An asparagine in a loop, just ahead of a pair of cysteines, marks this site on a TlpA family protein disulfide reductase from Flavobacteriaceae. The binder was a nanobody, and both chains are numbered sequentially. All structures and outcomes were computed, and no binding was measured.

Target sequence: MSGKKINSESLKGKPTIINFWFSNCAPCIEEMPLLNEIKSEFGNEVNFISMTFQNQNEVNEFLRAHDFDFTHIVDSKDYIRTFGTFGYPKTLILDKDLVIVEIEKMIPKDTENEEKNKAEFKAQLSEKLNELKKR

Starting nanobody: QVQLVESGGGLVQAGGSLRLSCAASGITISTLYLAWYRQDPGKQRALVARINPGGGTDYDDSVKGRFTISRDNAKNTVHLQMNSLKPEDTAVYYCNAISAILLESYWGQGTQVTVSS

Predicted structure:
């Protein structure tokens, strides 16, 4: 479902996660398995959106080599710029009214605690999504 | 206007070496994410090697130990040293550059590498 235009009204009523990425971003790729696990946990109770400035062909090439089961919005340079300048990856969590309630940066890189940092990232994100879906 | 121009392809016998070069103009490569891709007939492009602005590299398993990606920021070029070439390495090779600052992805026109047995 890459490249589908997302109507903002259809996102209301559920929490939304938006992940900003690009194909040569190693920390983006590293967190994708965790993001897929979170999507599997919540199913259709949360909207799972990715955004990239890259075009559809580049995203299709990436997805043949990597599993990233979000709704992918491509060619989004102008829209991404409205959020300012930031480092990648960046993850936004929105409430049911599409208000941004949390912003996550990349998983902390600490070679001795890598698996712990990944587990904490997943747990914190899942806890936040559970809180938002109960509102 | 940004251009990437590959060179250094050609015909070589198995076991031989080639050095691919990609010259960038209209943009300085120092902050760019650089990569080499290959394309087999009828297939989509596949990553061969990449190098980030800080110099970290990553390679497809099939080329590890044989290919080396490097960047020369002073000459504004990226290179792929291809050693111990095999017939399976035959493909069109493309240079790719991504700016996470400009939010742009750039591609060269490709260079043919042909490895004969």
């Amino acid at each position: 479902m890459s490249g589908k235009k997302i109507n903002s009204e259809s996102l209301k009523g559920k929490p939304t996660i938006i992940n900003f990425w690009f194909s040569n971003c190693a920390p983006c790729i590293e967190e994708m398995p965790l993001l897929n696990e979170i999507k599997s946990e919540f199913g259709n109770e949360v909207n799972f959106i990715s955004m990239t400035f890259q075009n559809q062909n580049e995203v299709n090439e990436f997805l043949r080599a990597h599993d990233f089961d979000f709704t992918h919005i491509v060619d989004s340079k102008d829209y991404i710029r409205t959020f300012g300048t930031f480092g990648y990856p960046k993850t936004l969590i929105l409430d049911k009214d599409l208000v941004i309630v949390e912003i996550e940066k990349m998983i902390p890189k600490d070679t001795e605690n890598e698996e712990k940092n990944k587990a904490e990232f997943k747990a914190q994100l899942s806890e936040k999504l559970n809180e938002l879906k109960k509102r | 206007q940004v251009q990437l121009v590959e060179s250094g392809g050609g015909l070589v016998q198995a076991g031989g070496s080639l050095r691919l070069s990609c010259a960038a103009s209209g943009i300085t490569i120092s902050t760019l994410y650089l990569a080499w891709y290959r394309q087999d007939p009828g297939k989509q492009r596949a990553l061969v090697a990449r190098i980030n602005p800080g110099g970290g590299t990553d390679y497809d398993d099939s080329v590890k130990g044989r290919f080396t990606i490097s960047r020369d920021n002073a000459k504004n070029t990226v290179h792929l040293q291809m050693n111990s070439l095999k017939p399976e390495d035959t493909a069109v090779y493309y240079c790719n550059a991504i700016s996470a600052i400009l939010l742009e992805s750039y591609w060269g026109q490709g260079t043919q590498v042909t490895v004969s047995s």

## Variant 1

The mutations were I to E at position 101 and L to M at position 103, both in CDR3. I101 had no stable contact, while L103 packed against target F53, K77, I80 and Y88. With both installed, the binder was predicted to be superior, and it became the running best. M103 exchanged target Y88 for R81, and binder R50 gained a hydrogen bond to the backbone of target S23. E101 made no lasting contact but may suit solvent better than isoleucine.

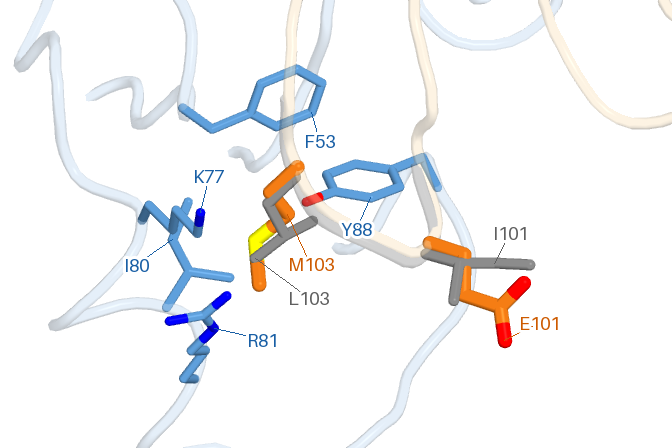
The mutations at 103 and 101 near target F53, K77, I80, R81 and Y88, with old side chains gray, new ones orange and target residues blue. Here and below, any dashes link polar atoms that lie close in one sampled model; the description keeps to bonds found in a majority of the models.

## Variant 2

R to S at position 50 (CDR2) accompanied E to F at position 104 (CDR3). R50 had bonded to target S23, and E104 had formed a salt bridge with target K77. Once these were in the sequence, predicted affinity was far lower. No reliable pose emerged, perhaps because serine lacks arginine's reach and phenylalanine cannot pair with a charge.

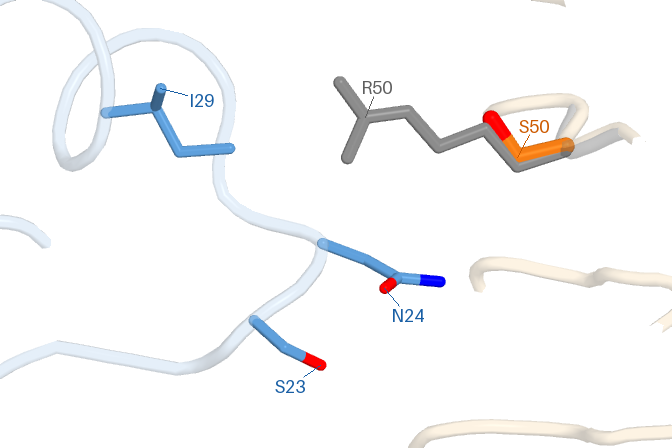
R to S at 50, overlaid on the earlier pose, with target S23, N24 and I29.

## Variant 3

This variant combined Y to M at position 33 (CDR1), S to F at 99 and L to W at 102 (both CDR3). Y33 had packed against target F22 and N24; S99 grazed target F53, and L102 target K77 and R81. The modelled effect was strongly unfavorable. The binder could not be placed confidently, possibly owing to the lost ring or the added CDR3 bulk.

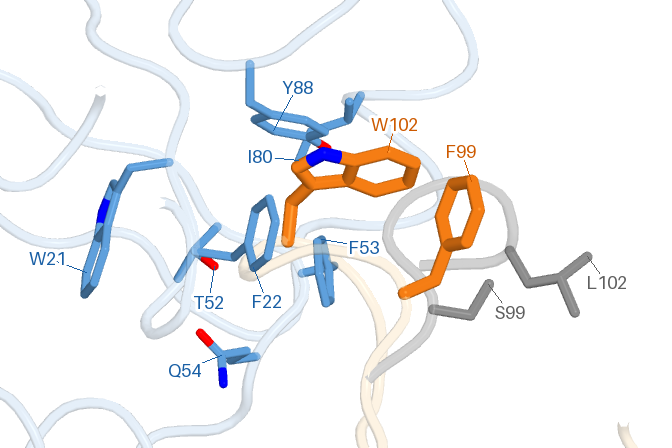
The mutations at 102 and 99, overlaid on the earlier pose, with target residues including F22, F53, I80 and Y88.

## Variant 4

Y to W at position 33 and E to D at 104 altered the residues facing target F22 and N24, and target K77, respectively. The nanobody was predicted to bind far less avidly. W33 extended its packing to target C25 and P27, and D104 kept the salt bridge. Binder R50 lost its bond to target S23, but the contacts do not clearly explain so large a decline.

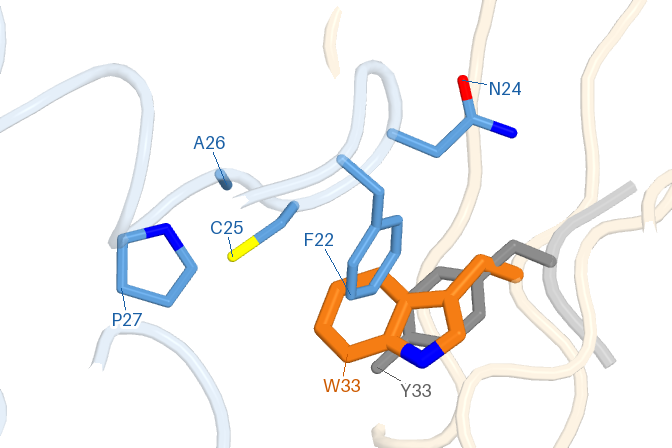
Y to W at 33, with target F22, N24, C25, A26 and P27.

## Variant 5

S to P at position 99 and L to I at 102 replaced residues lightly touching target F53, and target K77 and R81. The result was a far inferior binder in the model. P99 had no stable contact, the I102 backbone bonded to target K77, and binder R50 shifted from target S23 to N24. Proline and a beta-branched residue may both have restricted the CDR3 backbone.

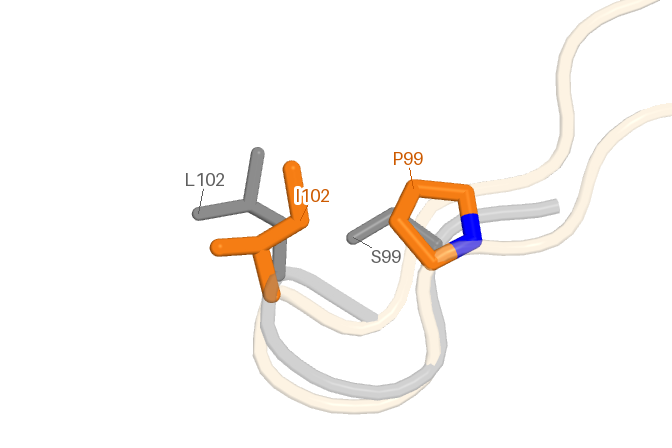
The mutations at 102 and 99, with no target residue near enough to draw.

## Variant 6

S to G at position 99, which grazed target F53, came with A to M at 100, which rested against target F22 and Y88. Computed affinity was much lower. M100 additionally reached target F53, and framework Q44 bonded to target R64. These gains do not account for the result, although glycine may have loosened the loop.

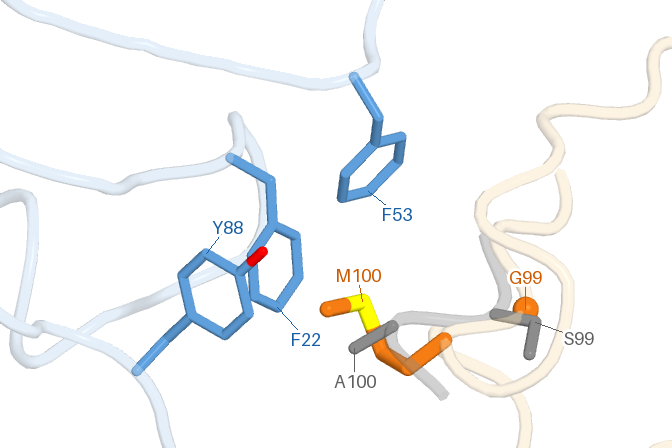
The mutations at 100 and 99, with target F22, F53 and Y88.

## Variant 7

Y to I at position 33 was paired with I to L at 98 (CDR3). Both old residues had packed against target F22 and N24, and I98 also against F53. The pair was predicted to be highly unfavorable. No dependable pose was found, suggesting that side-chain shape matters here beyond hydrophobicity.

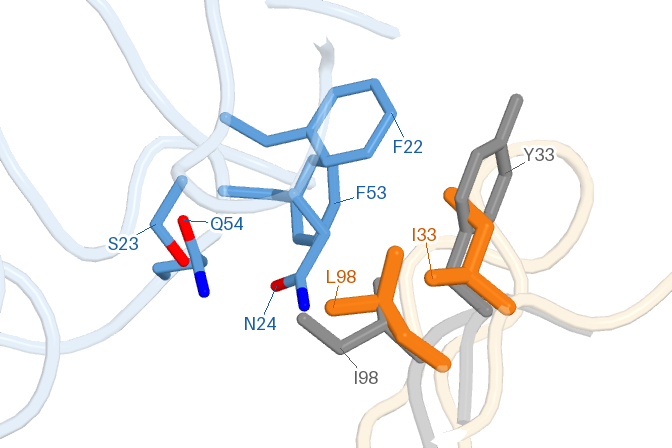
The mutations at 98 and 33, with target F22, S23, N24, F53 and Q54.

## Variant 8

The CDR3 mutations were L to Y at position 102, at the edge of target K77 and R81, and S to D at 105, which had hydrogen-bonded to target E58. With these, the nanobody was expected to bind much less avidly. The Y102 backbone bonded to target K77. D105 bonded to target Q54 but lay close to E58, where like charges probably repelled.

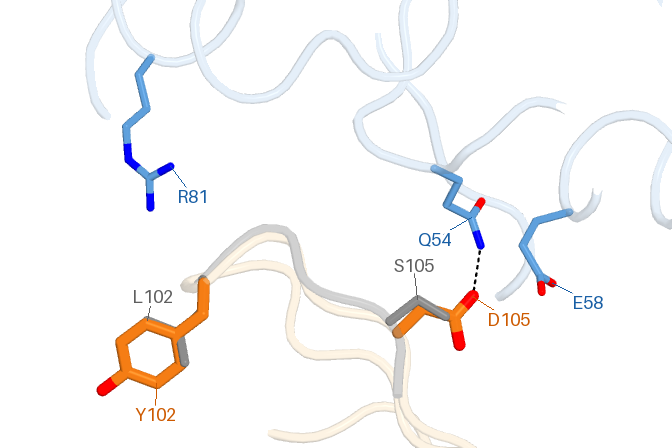
The mutations at 105 and 102, with target Q54, E58 and R81.

## Variant 9

S to R at position 30 (CDR1) and N to D at 52 (CDR2) replaced a residue without stable contact and one that brushed target N24. With both installed, the model gave a superior binder, the new running best. Neither new residue contacted the target steadily. However, binder R50 moved its hydrogen bond from target S23 to N24, and the binder L34 backbone also bonded to N24, so the benefit may have been indirect.

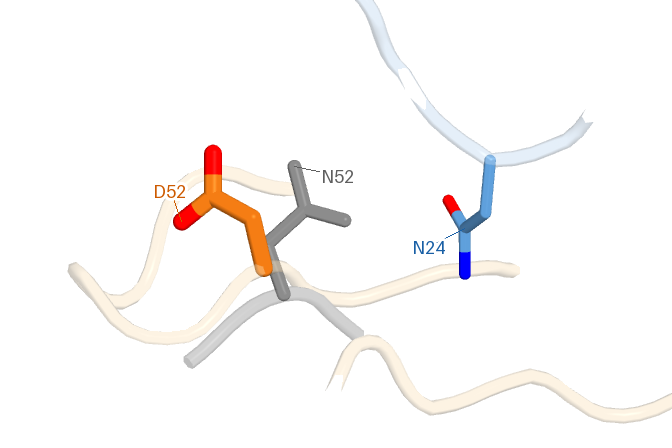
N to D at 52, with target N24.

## Variant 10

L to S at position 34 (CDR1) joined I to Y at 98. The L34 backbone had bonded to target N24, and I98 had packed against target F22 and F53. Predicted affinity fell steeply. No pose was trustworthy; serine may have weakened the nanobody core, where position 34 usually points, or tyrosine may have crowded the interface.

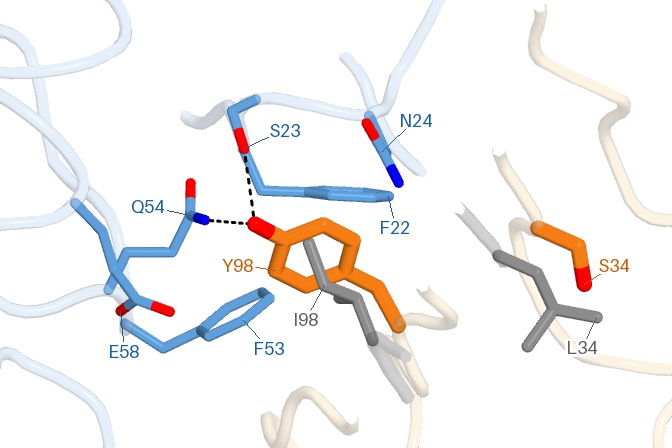
The mutations at 98 and 34, with target residues including F22, N24 and F53.

## Variant 11

I to Y at position 98 recurred with A to F at 100. Both old residues had touched target F22, with I98 also meeting F53 and A100 meeting Y88. The computed effect was severely unfavorable. Placement was again uncertain, plausibly because the target's aromatic patch had no room for the added rings.

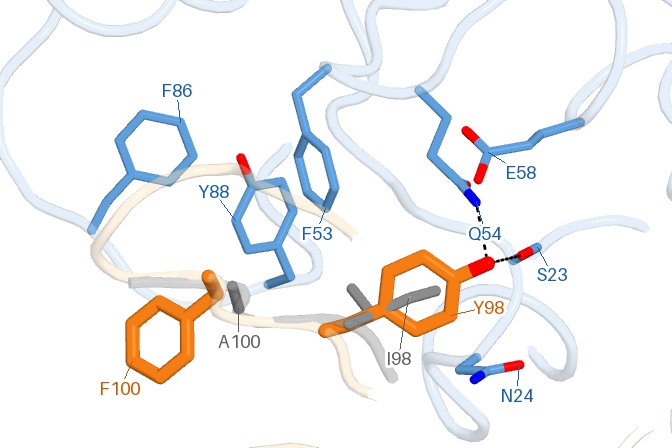
The mutations at 98 and 100, with target residues including F53, F86 and Y88.

## Variant 12

Y to F at position 33 came with R to N at 50. Y33 had packed against target F22 and N24; R50 had bonded to target N24 and lain against it and A26. The nanobody was predicted to bind far less avidly. F33 preserved the packing, but N50, probably too short, lost stable contact. The binder L34 bond to target N24 also disappeared.

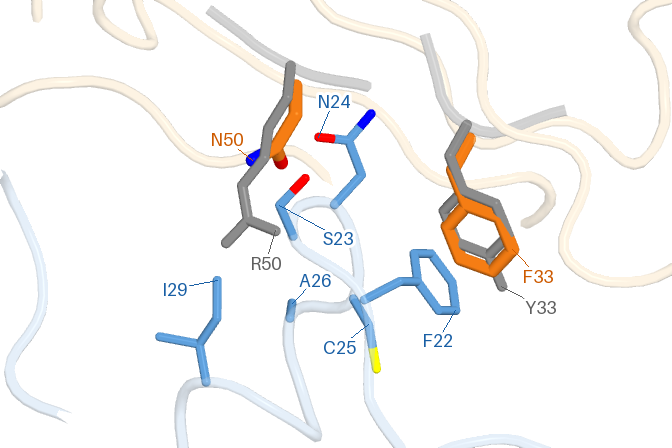
The mutations at 33 and 50, with target residues including F22, N24 and A26.

## Variant 13

Y to F at position 33 and R to G at 50, both beside target N24, were combined with D to P at 58 (CDR2), which had no stable contact. The modelled binder was greatly inferior. F33 added target C25 and P58 met target A26, but G50 lacked lasting contact. Binder Y37 and N96 bonded to target N24, while L34 lost that bond and W107 lost its bond to target E58. The new contacts apparently could not replace those lost.

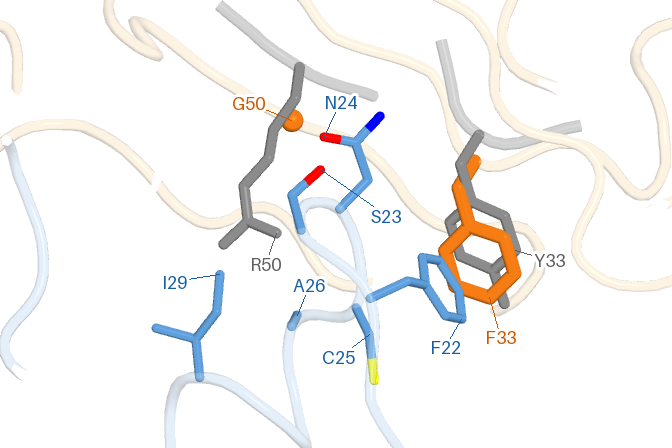
The mutations at 33 and 50, with target residues including F22, N24, C25 and A26.

## Variant 14

The mutations were T to D at position 31 (CDR1), G to S at 56 (CDR2) and M to L at 103. Only M103 had stable contacts, with target F53, K77, I80 and R81. Predicted affinity was higher, and this became the running best. L103 kept those partners and regained target Y88, while binder E104 and W107 added packing against target K77 and E58, respectively. Leucine may fit this patch better, though D31 and S56 could have contributed without steady contact.

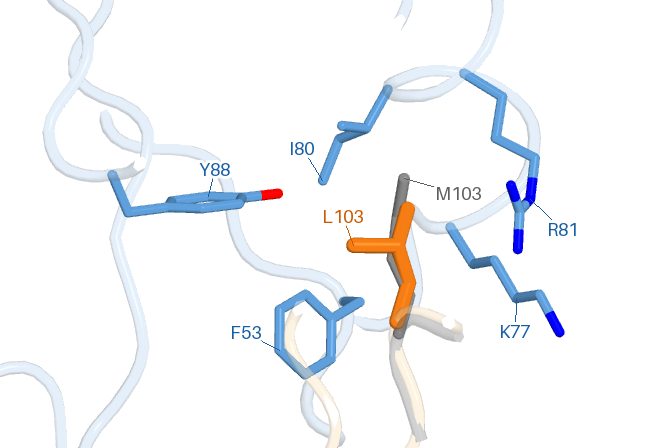
M to L at 103, with target F53, K77, I80, R81 and Y88.

## Variant 15

N to G at position 96 (CDR3) and S to M at 99 replaced residues that only skimmed target E58 and F53, respectively. The predicted effect was very unfavorable. The binder adopted a different pose, with neither new residue in stable contact. The originals may have helped shape CDR3.

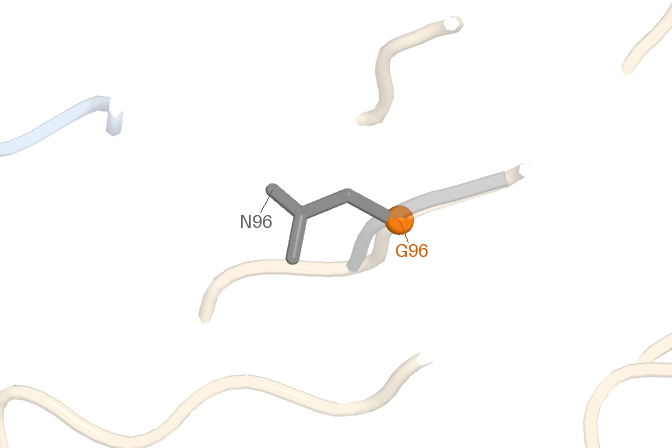
N to G at 96, with the old binder overlaid on the new pose and no target residue near enough to draw.

## Variant 16

Y to E at position 33 accompanied L to D at 102. Y33 had packed against target F22 and N24, and the L102 backbone had bonded to target R81. The nanobody was expected to bind far less avidly. No credible pose resulted, perhaps because a carboxylate is a poor partner for the ring of target F22.

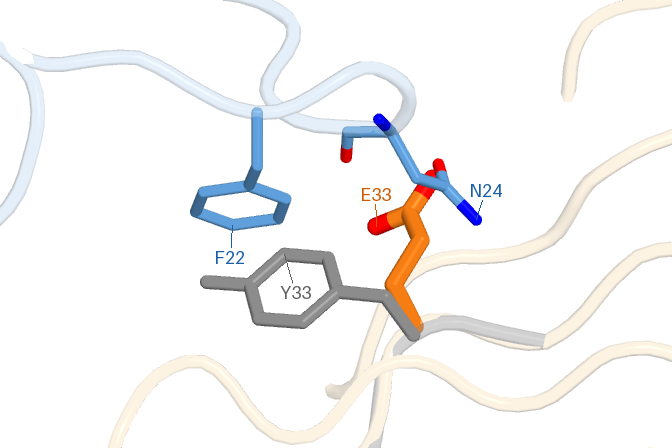
Y to E at 33, overlaid on the earlier pose, with target F22 and N24.

## Variant 17

This variant carried A to H at position 35 (CDR1), I to L at 98 and L to W at 103. A35 had grazed target N24, I98 had packed against target F22 and F53, and L103 had covered the patch around target I80. The binder was predicted to be far inferior. H35 bonded to target N24 and W103 added target F86, but L98 left the aromatic residues for target Q54. Framework Q44 lost target E61 and R64, suggesting that the binder had shifted.

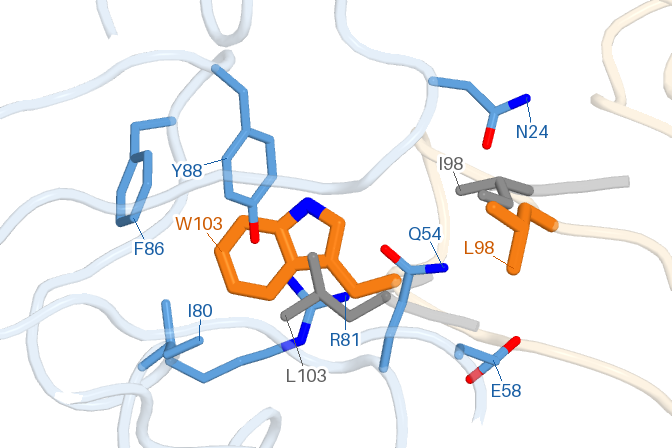
The mutations at 103 and 98, with target residues including Q54, I80, F86 and Y88.

## Variant 18

R to Y at position 50 came with E to D at 101 and S to D at 105. R50 had bonded to target N24 and S105 to target E58, while E101 had no stable contact. Computed affinity was far lower. No convincing pose appeared, consistent with losing the arginine or placing an acid near target E58.

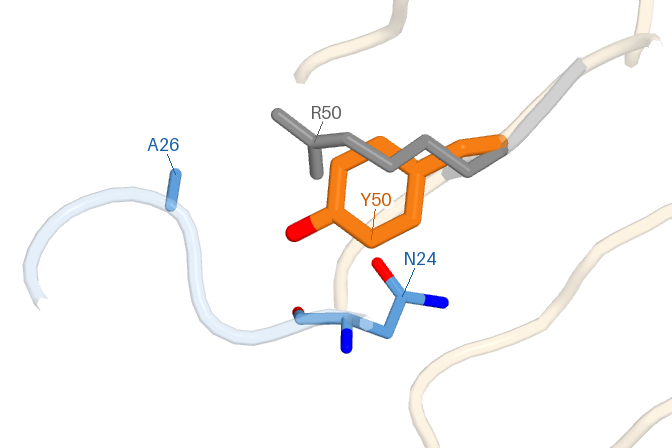
R to Y at 50, overlaid on the earlier pose, with target N24 and A26.

## Final design and target preferences

Variant 14 was the best overall, predicted to bind far better than the start through a confidently modelled interface. It retained R30, D31, D52, S56 and E101, none in steady contact with the target, and had leucine restored at 103.

Final sequence: QVQLVESGGGLVQAGGSLRLSCAASGITIRDLYLAWYRQDPGKQRALVARIDPGGSTDYDDSVKGRFTISRDNAKNTVHLQMNSLKPEDTAVYYCNAISAELLESYWGQGTQVTVSS

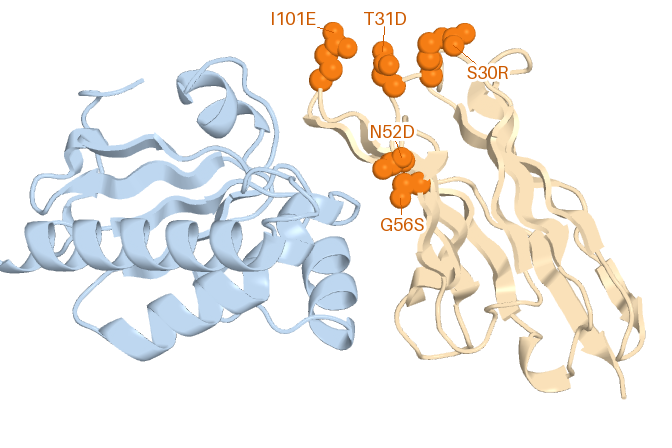
The final complex, with the target pale blue, the binder pale orange and side chains differing from the start as orange spheres.

Because mutations were tested in groups, individual preferences remain inferences. Around target F22 and N24, the predictions favored tyrosine at binder position 33, a long hydrogen-bonding arginine at 50 and a backbone bond from L34. Against target F22, F53 and Y88, they favored isoleucine at 98 and a small alanine at 100, with leucine or methionine at 103 beside target I80. The favored polar pairings were binder E104 with target K77, framework R45 with target E61, neutral S105 and W107 with target E58, and the L102 backbone with target R81.

The predictions argued against replacing binder Y33, R50 or I98, enlarging 100, or placing an acid at 105. Variants altering the lightly contacting S99 or L102 also fared poorly, and additional contacts alone did not ensure better predicted binding.